The target is a bacterial pyridine nucleotide-disulphide oxidoreductase dimerisation domain-containing protein.

Target sequence: MRPLKFNFSKYLVPWSVFTDPELAQVGKTEEELKKQNIKYEAVKANYADYGRTITDGKTTGFVKVLVSPFGKIYGVTAIGESASEIIHEYILAMHKKIRLHDIMLMQHSFPTVALLNKRVSEIWMMKKMENPRIQKIMQFLFRTF

Starting minibinder sequence: QSEFEKKMERMFKKMIKYLKNLMKKNGGGEDKDDLRFLLYFMYEAFRLFKRRRRELRELLKAQ

Predicted complex (target, then binder):
């Protein structure tokens, strides 16, 4: 009789440490991606750069997303106010295979800490749009069609 | 309904078709990743255009 076998790679198990600031993590780490030779981009949005956290005086921390070149979310690290709460958006997104630019296109309530998730998505998009080949293709499309 | 909206819909469809064909011809890894990103983004922009068109029509009816 075979024992019941679980594929733990399918379970997105977040973990949080409720220190000040909070720490939350889901998915793969940068070390894991490098060991597996997986191509990825790291994108970060700092708490210090966001108006709500500046107003609250809680500017320590960041949200860092590890993402494929085409928007697949591999893992997320959040350090800062409400990190354990905002990580849940990424848990759902990864579970349903929602891509990082889908998060950018969503409405997020202003001025919530969760808007940092939209902010990191926007930073990634800006970097993608600075790619000269993407710019050339976009210019061709808008000139031709 | 409007000619502008029909033109925009045709434009999106042509852009998506062009990107699909370009992706089919390219076998390179990095080039293919950029095209996959762009194709997905263009598809999502088209979906948003159709949704916003519906919302605008509802708003204009409310006047």
């Amino acid at each position: 009789m075979r024992p019941l076998k679980f594929n733990f790679s399918k379970y997105l198990v977040p973990w949080s440490v409720f220190t000040d600031p909070e720490l939350a993590q889901v998915g793969k780490t940068e070390e894991e991606l490098k060991k597996q030779n997986i191509k990825y981009e790291a994108v970060k949005a700092n708490y210090a750069d966001y108006g709500r956290t500046i107003t609250d005086g809680k500017t320590t921390g960041f949200v860092k997303v590890l993402v494929s070149p085409f928007g697949k979310i591999y893992g997320v690290t959040a350090i800062g106010e409400s990190a354990s709460e905002i990580i849940h958006e990424y848990i759902l997104a990864m579970h349903k295979k929602i891509r990082l630019h889908d998060i950018m296109l969503m409405q997020h309530s202003f001025p919530t800490v969760a808007l940092l998730n939209k902010r990191v998505s926007e930073i990634w998009m800006m970097k993608k749009m600075e790619n000269p080949r993407i710019q050339k293709i976009m210019q061709f499309l808008f000139r031709t069609f | 309904q409007s000619e502008f909206e029909k033109k925009m819909e045709r434009m999106f469809k042509k852009m998506i078709k062009y990107l699909k064909n370009l992706m089919k011809k390219n076998g390179g890894g990095e080039d293919k990743d950029d095209l996959r990103f762009l194709l997905y983004f263009m598809y999502e922009a088209f979906r948003l255009f159709k949704r916003r068109r519906r919302e605008l029509r509802e708003l204009l009816k409310a006047q």

All structures and effects described here are computational predictions of the binding interface, not measurements.

The first variant combines K14→Q in the binder's first helix with D34→P and F41→I in its second, and is predicted to be damaging. Neither it nor the starting design has a reliable placement on the target, so contacts cannot explain the result. Proline may disturb the second helix, but its effect cannot be separated from the other mutations. The starting design remains the parent sequence.

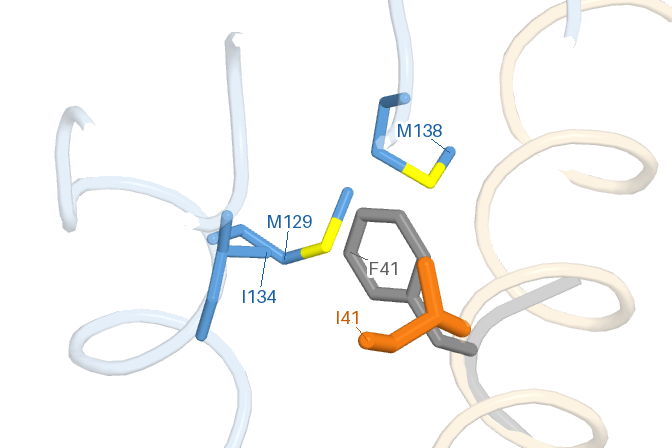
F41→I near target M129, I134 and M138, with the old binder laid onto the new pose, the old side chain gray, the new one orange and target residues blue. These views use one predicted model apiece and draw its polar contacts as dashes; a bond that most other predictions lack is treated as absent in the text.

R36→K, in the second helix, is predicted to be neutral. The mutation keeps a long, positively charged side chain, and the binder's position stays uncertain. It is not carried forward.

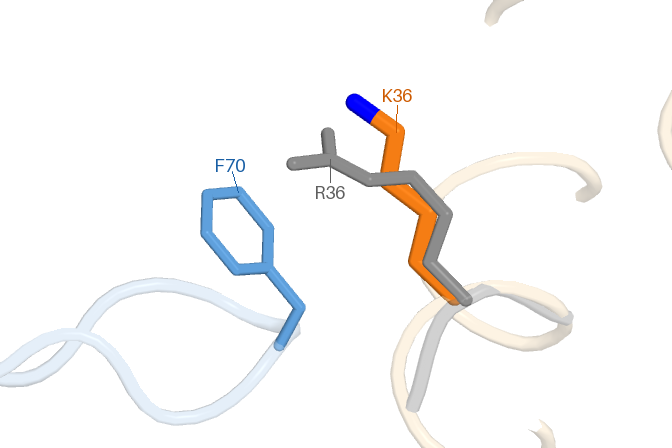
R36→K beside target F70.

Pairing M11→Y with M15→W is predicted to be damaging. Flexible methionines in the first helix give way to bulky aromatic rings, which may be harder to accommodate, although there is no dependable model of the complex to confirm this. Both methionines stay.

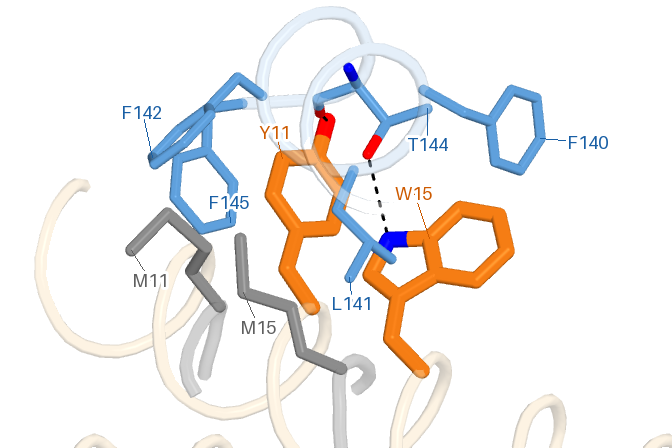
M11→Y and M15→W with target F140, L141, F142 and F145.

The prediction for L22→Q, F37→M and E44→Q together is also damaging. This variant makes a hydrophobic position in the first helix polar, and removes an aromatic ring and a negative charge from the second. With the binding geometry still unresolved, the cause is unclear, and the parent sequence is unchanged.

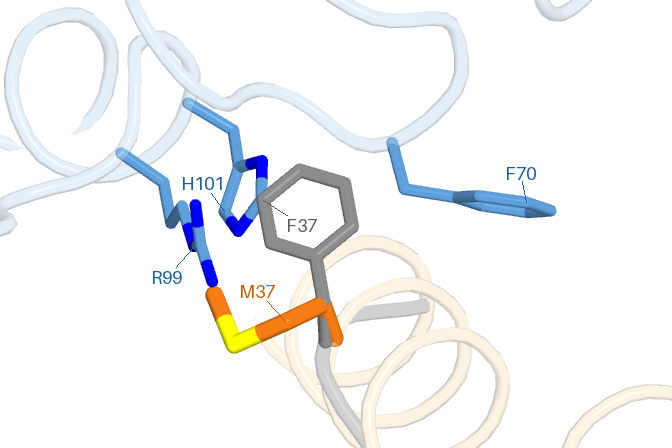
F37→M near target F70, R99 and H101, with the old binder laid onto the new pose.

D31→L is predicted to be strongly advantageous. The binder now takes up a well-defined position, with L31, early in the second helix, resting against target R133. An aspartate might seem the natural partner for arginine, but arginine also has a hydrocarbon stem that leucine can cover. Removing a charge from the binder's acidic cluster of E30, D31, D33 and D34 may also steady the helix. This variant becomes the parent sequence.

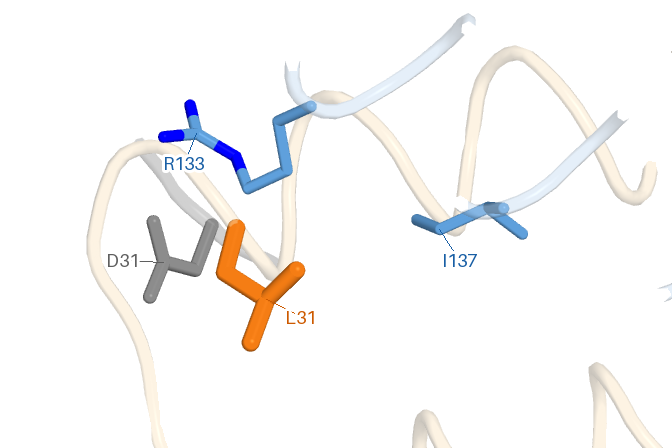
D31→L with target R133 and I137.

Introducing F37→R and F41→D is predicted to be severely damaging. In the parent sequence, binder F37 sits among target H101, W124, M125, K128, M129 and I134, with a backbone hydrogen bond to H101. One helical turn along, binder F41 lies against target H101, M104, L105 and M125. The variant loses its defined placement, probably because charged groups are costly to bury on this largely hydrophobic surface. Either mutation or both could be responsible, and neither is kept.

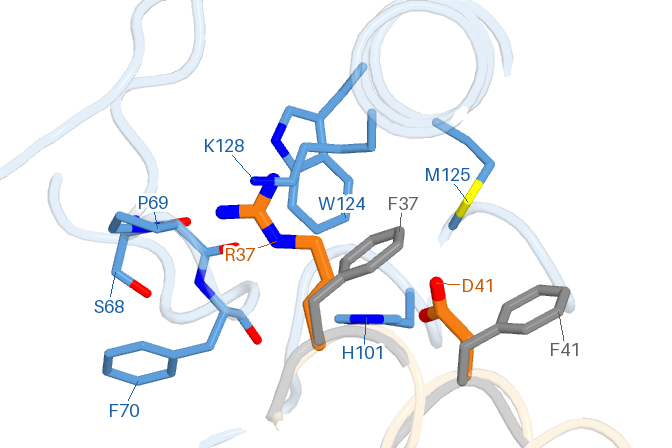
F37→R and F41→D, laid onto the earlier design's pose, near target F70, H101, W124, M125 and K128.

The combination of E30→D, L38→V and A45→L is predicted to be advantageous. Shortening the acid at binder position 30 moves its salt bridge from target R133 to target K39. The smaller V38 keeps contact with target I137 and M138 but gives up I134, while binder position 45 has no consistent partner before or after.

Nearby contacts shift too. Binder L35 gains target I137, binder F41 trades target M104 for M138, and binder Y40 gives up its packing and hydrogen bond with target D102 to meet target F70. This suggests that the second helix settles into a better fit, though no single mutation can take the credit. All three enter the parent sequence.

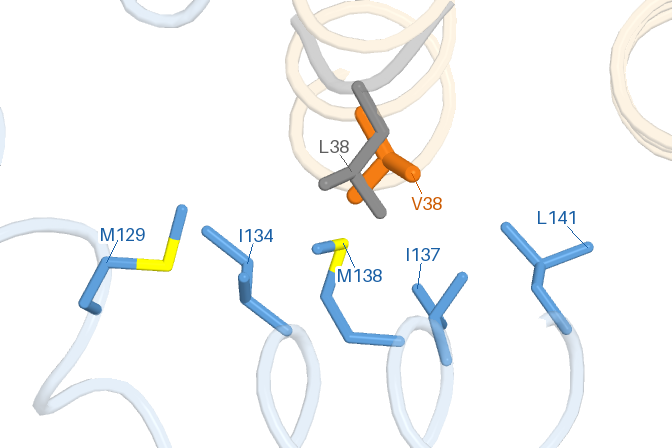
L38→V among target M129, I134, I137, M138 and L141.

K14→N is predicted to be tolerated, with no clear gain. Lysine and asparagine both lie against target F145, so this contact appears to need neither a positive charge nor a long side chain. The parent sequence keeps K14.

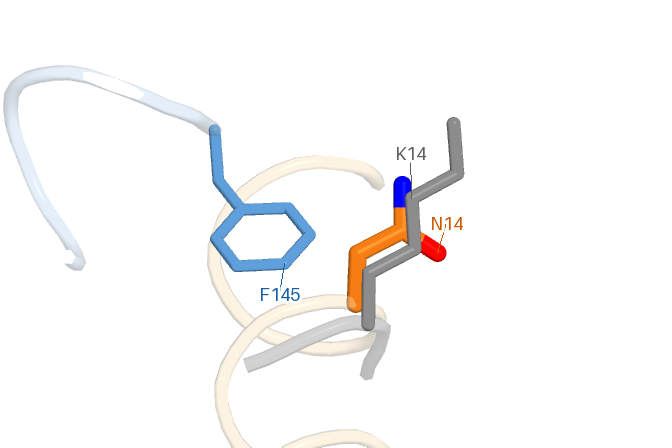
K14→N beside target F145.

M42→A is predicted to be damaging. The methionine reaches target M138 and F142, whereas alanine makes no lasting contact, and binder M15 also loses its contact with target F142. A long hydrophobic side chain here probably both fills space at the interface and supports the packing of the first helix. M42 is retained.

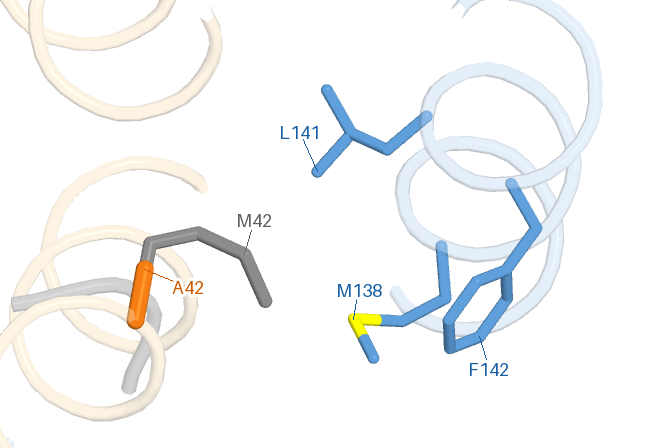
M42→A with target M138, L141 and F142.

For D34→W, the predicted effect is severely damaging. Binder D34 forms a hydrogen bond with target N131 and a salt bridge with target R133, and sits against target I134. With tryptophan there, the binder can no longer be placed reliably. The likely explanation is that a large, uncharged ring cannot reproduce those polar interactions and crowds a site suited to a small acid. The mutation is dropped.

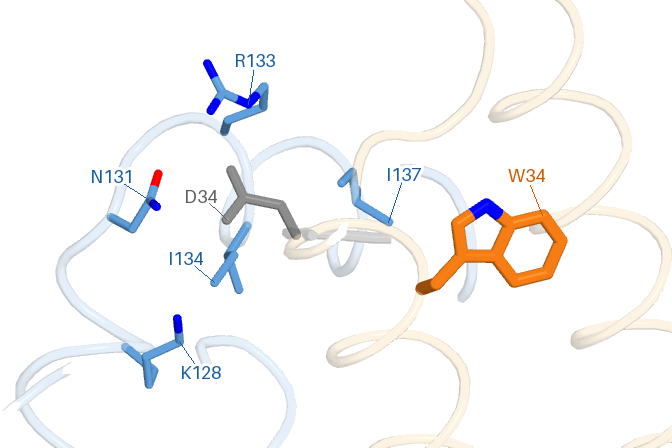
D34→W, laid onto the earlier design's pose, near target N131, R133 and I134.

N21→R is predicted to make little difference. Neither side chain at this first-helix position engages the target consistently, so the added charge has no evident partner. The parent sequence stays as it is.

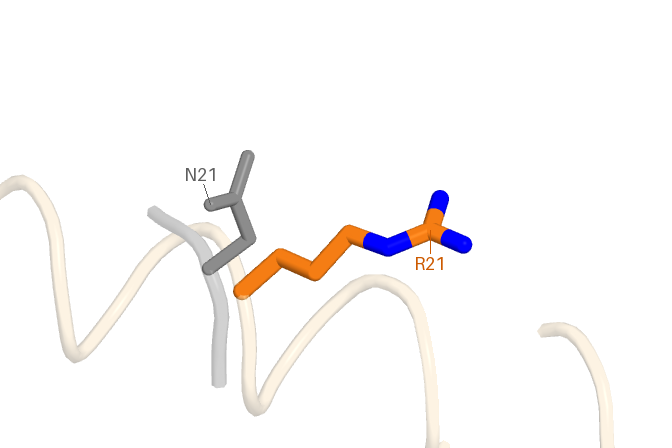
N21→R, with no target residue close enough to be drawn.

Together, K14→N and E44→A are predicted to be advantageous. Binder position 14 still meets target F145, and since K14→N alone is neutral in the same parent sequence, the gain most likely comes from E44→A. The glutamate touches target H101 and D102, which brings its negative charge close to that of D102. Alanine only grazes target H101, D102 and L105, so relief from repulsion seems to outweigh the lost packing. Both mutations are carried forward.

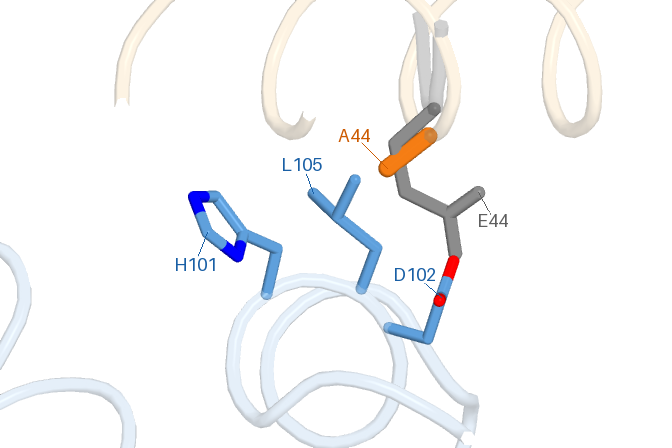
E44→A with target H101, D102 and L105.

A variant carrying N14→R, R36→K and R52→V is predicted to be tolerated, without improving on the parent sequence. Binder R14 maintains the contact with target F145. Binder K36 stays against target F70 and avoids the close approach that R36 makes to the positive charge of target R99, while V52 loses only a glancing contact with target Q107. These differences may be too small to matter or may offset each other, and none is adopted.

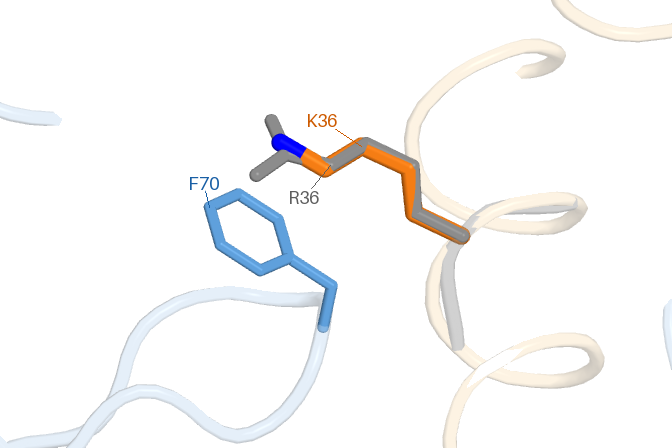
R36→K next to target F70.

N14→E with Y40→H is predicted to be neutral. Even an acid at binder position 14 keeps the contact with target F145, further suggesting that charge matters little there. Binder Y40 spans target F70 and R99, while the smaller histidine keeps only R99, and binder A44 comes to rest against target H101. The lost and gained packing may roughly balance. The parent sequence is unchanged.

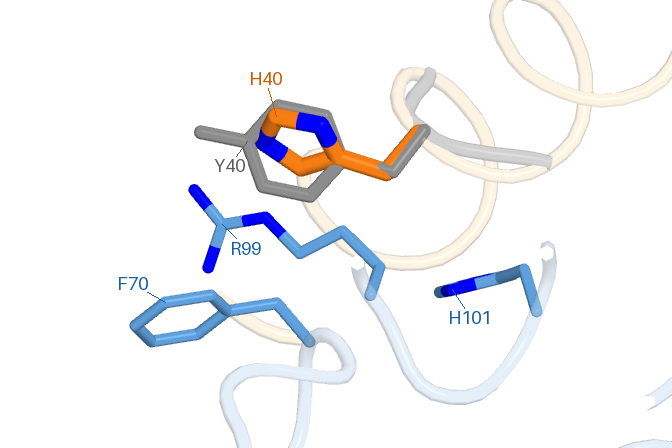
Y40→H with target F70, R99 and H101.

Little change is predicted for L39→Y. Although it lies between interface residues in the second helix, neither leucine nor tyrosine makes sustained contact with the target, so the larger ring presumably has nothing to add. L39 stays.

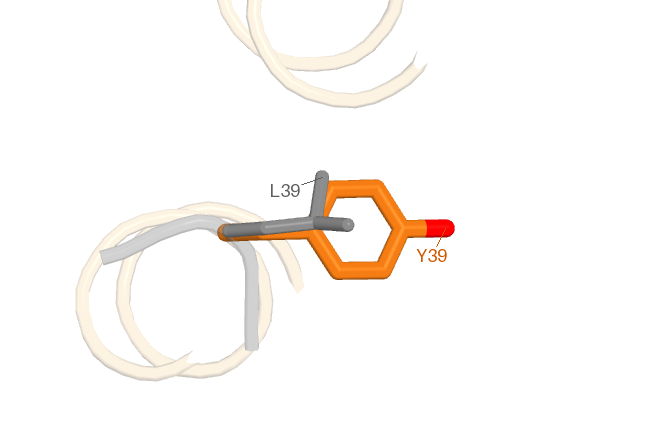
L39→Y, with no target residue near enough to be shown.

R36→K and F41→L are predicted to be tolerated as a pair, but bring no benefit. Binder K36 again lies against target F70, clear of target R99. Binder L41 preserves the contacts with target H101, M125 and M138 but loses M129, and binder Y40 gains target H101. A hydrophobic side chain without a ring therefore seems adequate at position 41, at least in this pairing. Neither mutation is kept.

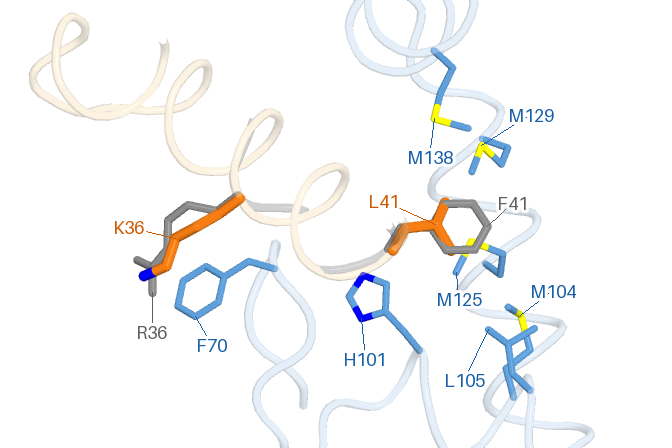
R36→K and F41→L with target F70, H101, M125, M129 and M138.

Combining D34→Q with F41→M is predicted to be severely damaging. The binder loses its defined placement, in which D34 engages target N131, R133 and I134, and F41 meets target H101, M125, M129 and M138. Glutamine can form hydrogen bonds but cannot replace a salt bridge. Given the damage from D34→W and the tolerance of leucine at position 41, loss of the aspartate is the likelier cause, though a contribution from F41→M cannot be excluded. The parent sequence stands.

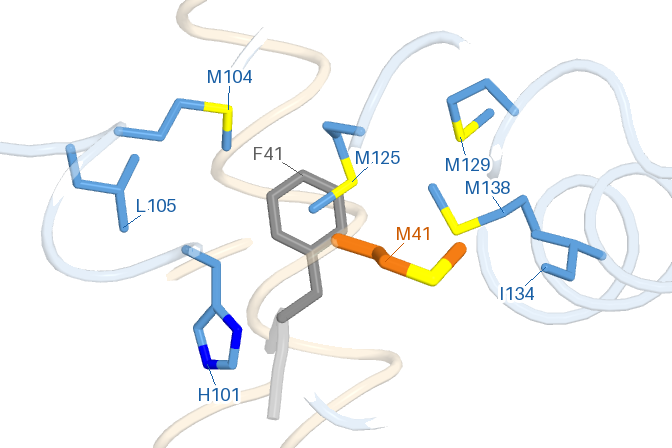
F41→M among target H101, M104, L105, M125, M129 and M138.

The best design overall carries K14→N, E30→D, D31→L, L38→V, E44→A and A45→L. It is predicted to be far better than the starting design, and its interface is modelled with confidence.

Final sequence: QSEFEKKMERMFKNMIKYLKNLMKKNGGGDLKDDLRFVLYFMYALFRLFKRRRRELRELLKAQ

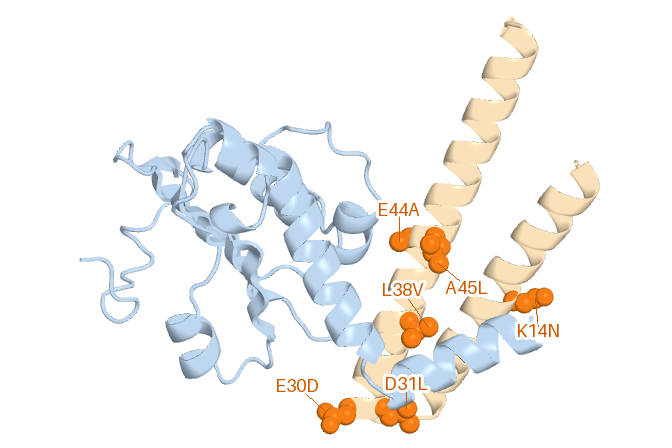
The whole final complex, with the target pale blue, the binder pale orange and the side chains that differ from the start as orange spheres.

The predictions favor a binder whose second helix presents a hydrophobic face. At its center, F37 sits among target H101, W124, M125, K128, M129 and I134, and a sizeable nonpolar residue at position 41, phenylalanine or leucine, covers target M125 and M138. Binder L35 and V38 meet target I137, and L45 reaches target L105 in the final model. Position 42 is better served by methionine than by alanine, as the longer side chain extends to target M138, L141 and F142. From the first helix, M11, M15, Y18 and L19 cover the target's hydrophobic patch of F140, L141, F142 and F145.

Around this face, the predictions favor carefully placed charges. The clearest case is aspartate at binder position 34, facing target N131 and R133, with leucine rather than another aspartate at position 31. Binder D30 and D33 pair with target K39, and binder R47 with target D102, although none of these salt bridges is tested alone. Position 44, also near target D102, appears to suit a small, uncharged residue.

The changes to avoid are replacing D34, charging positions 37 and 41 together, trimming M42 to alanine and placing an acid beside target D102. Binder positions 14, 21, 36, 39, 40 and 52 appear more permissive, accepting substitutions with little predicted change.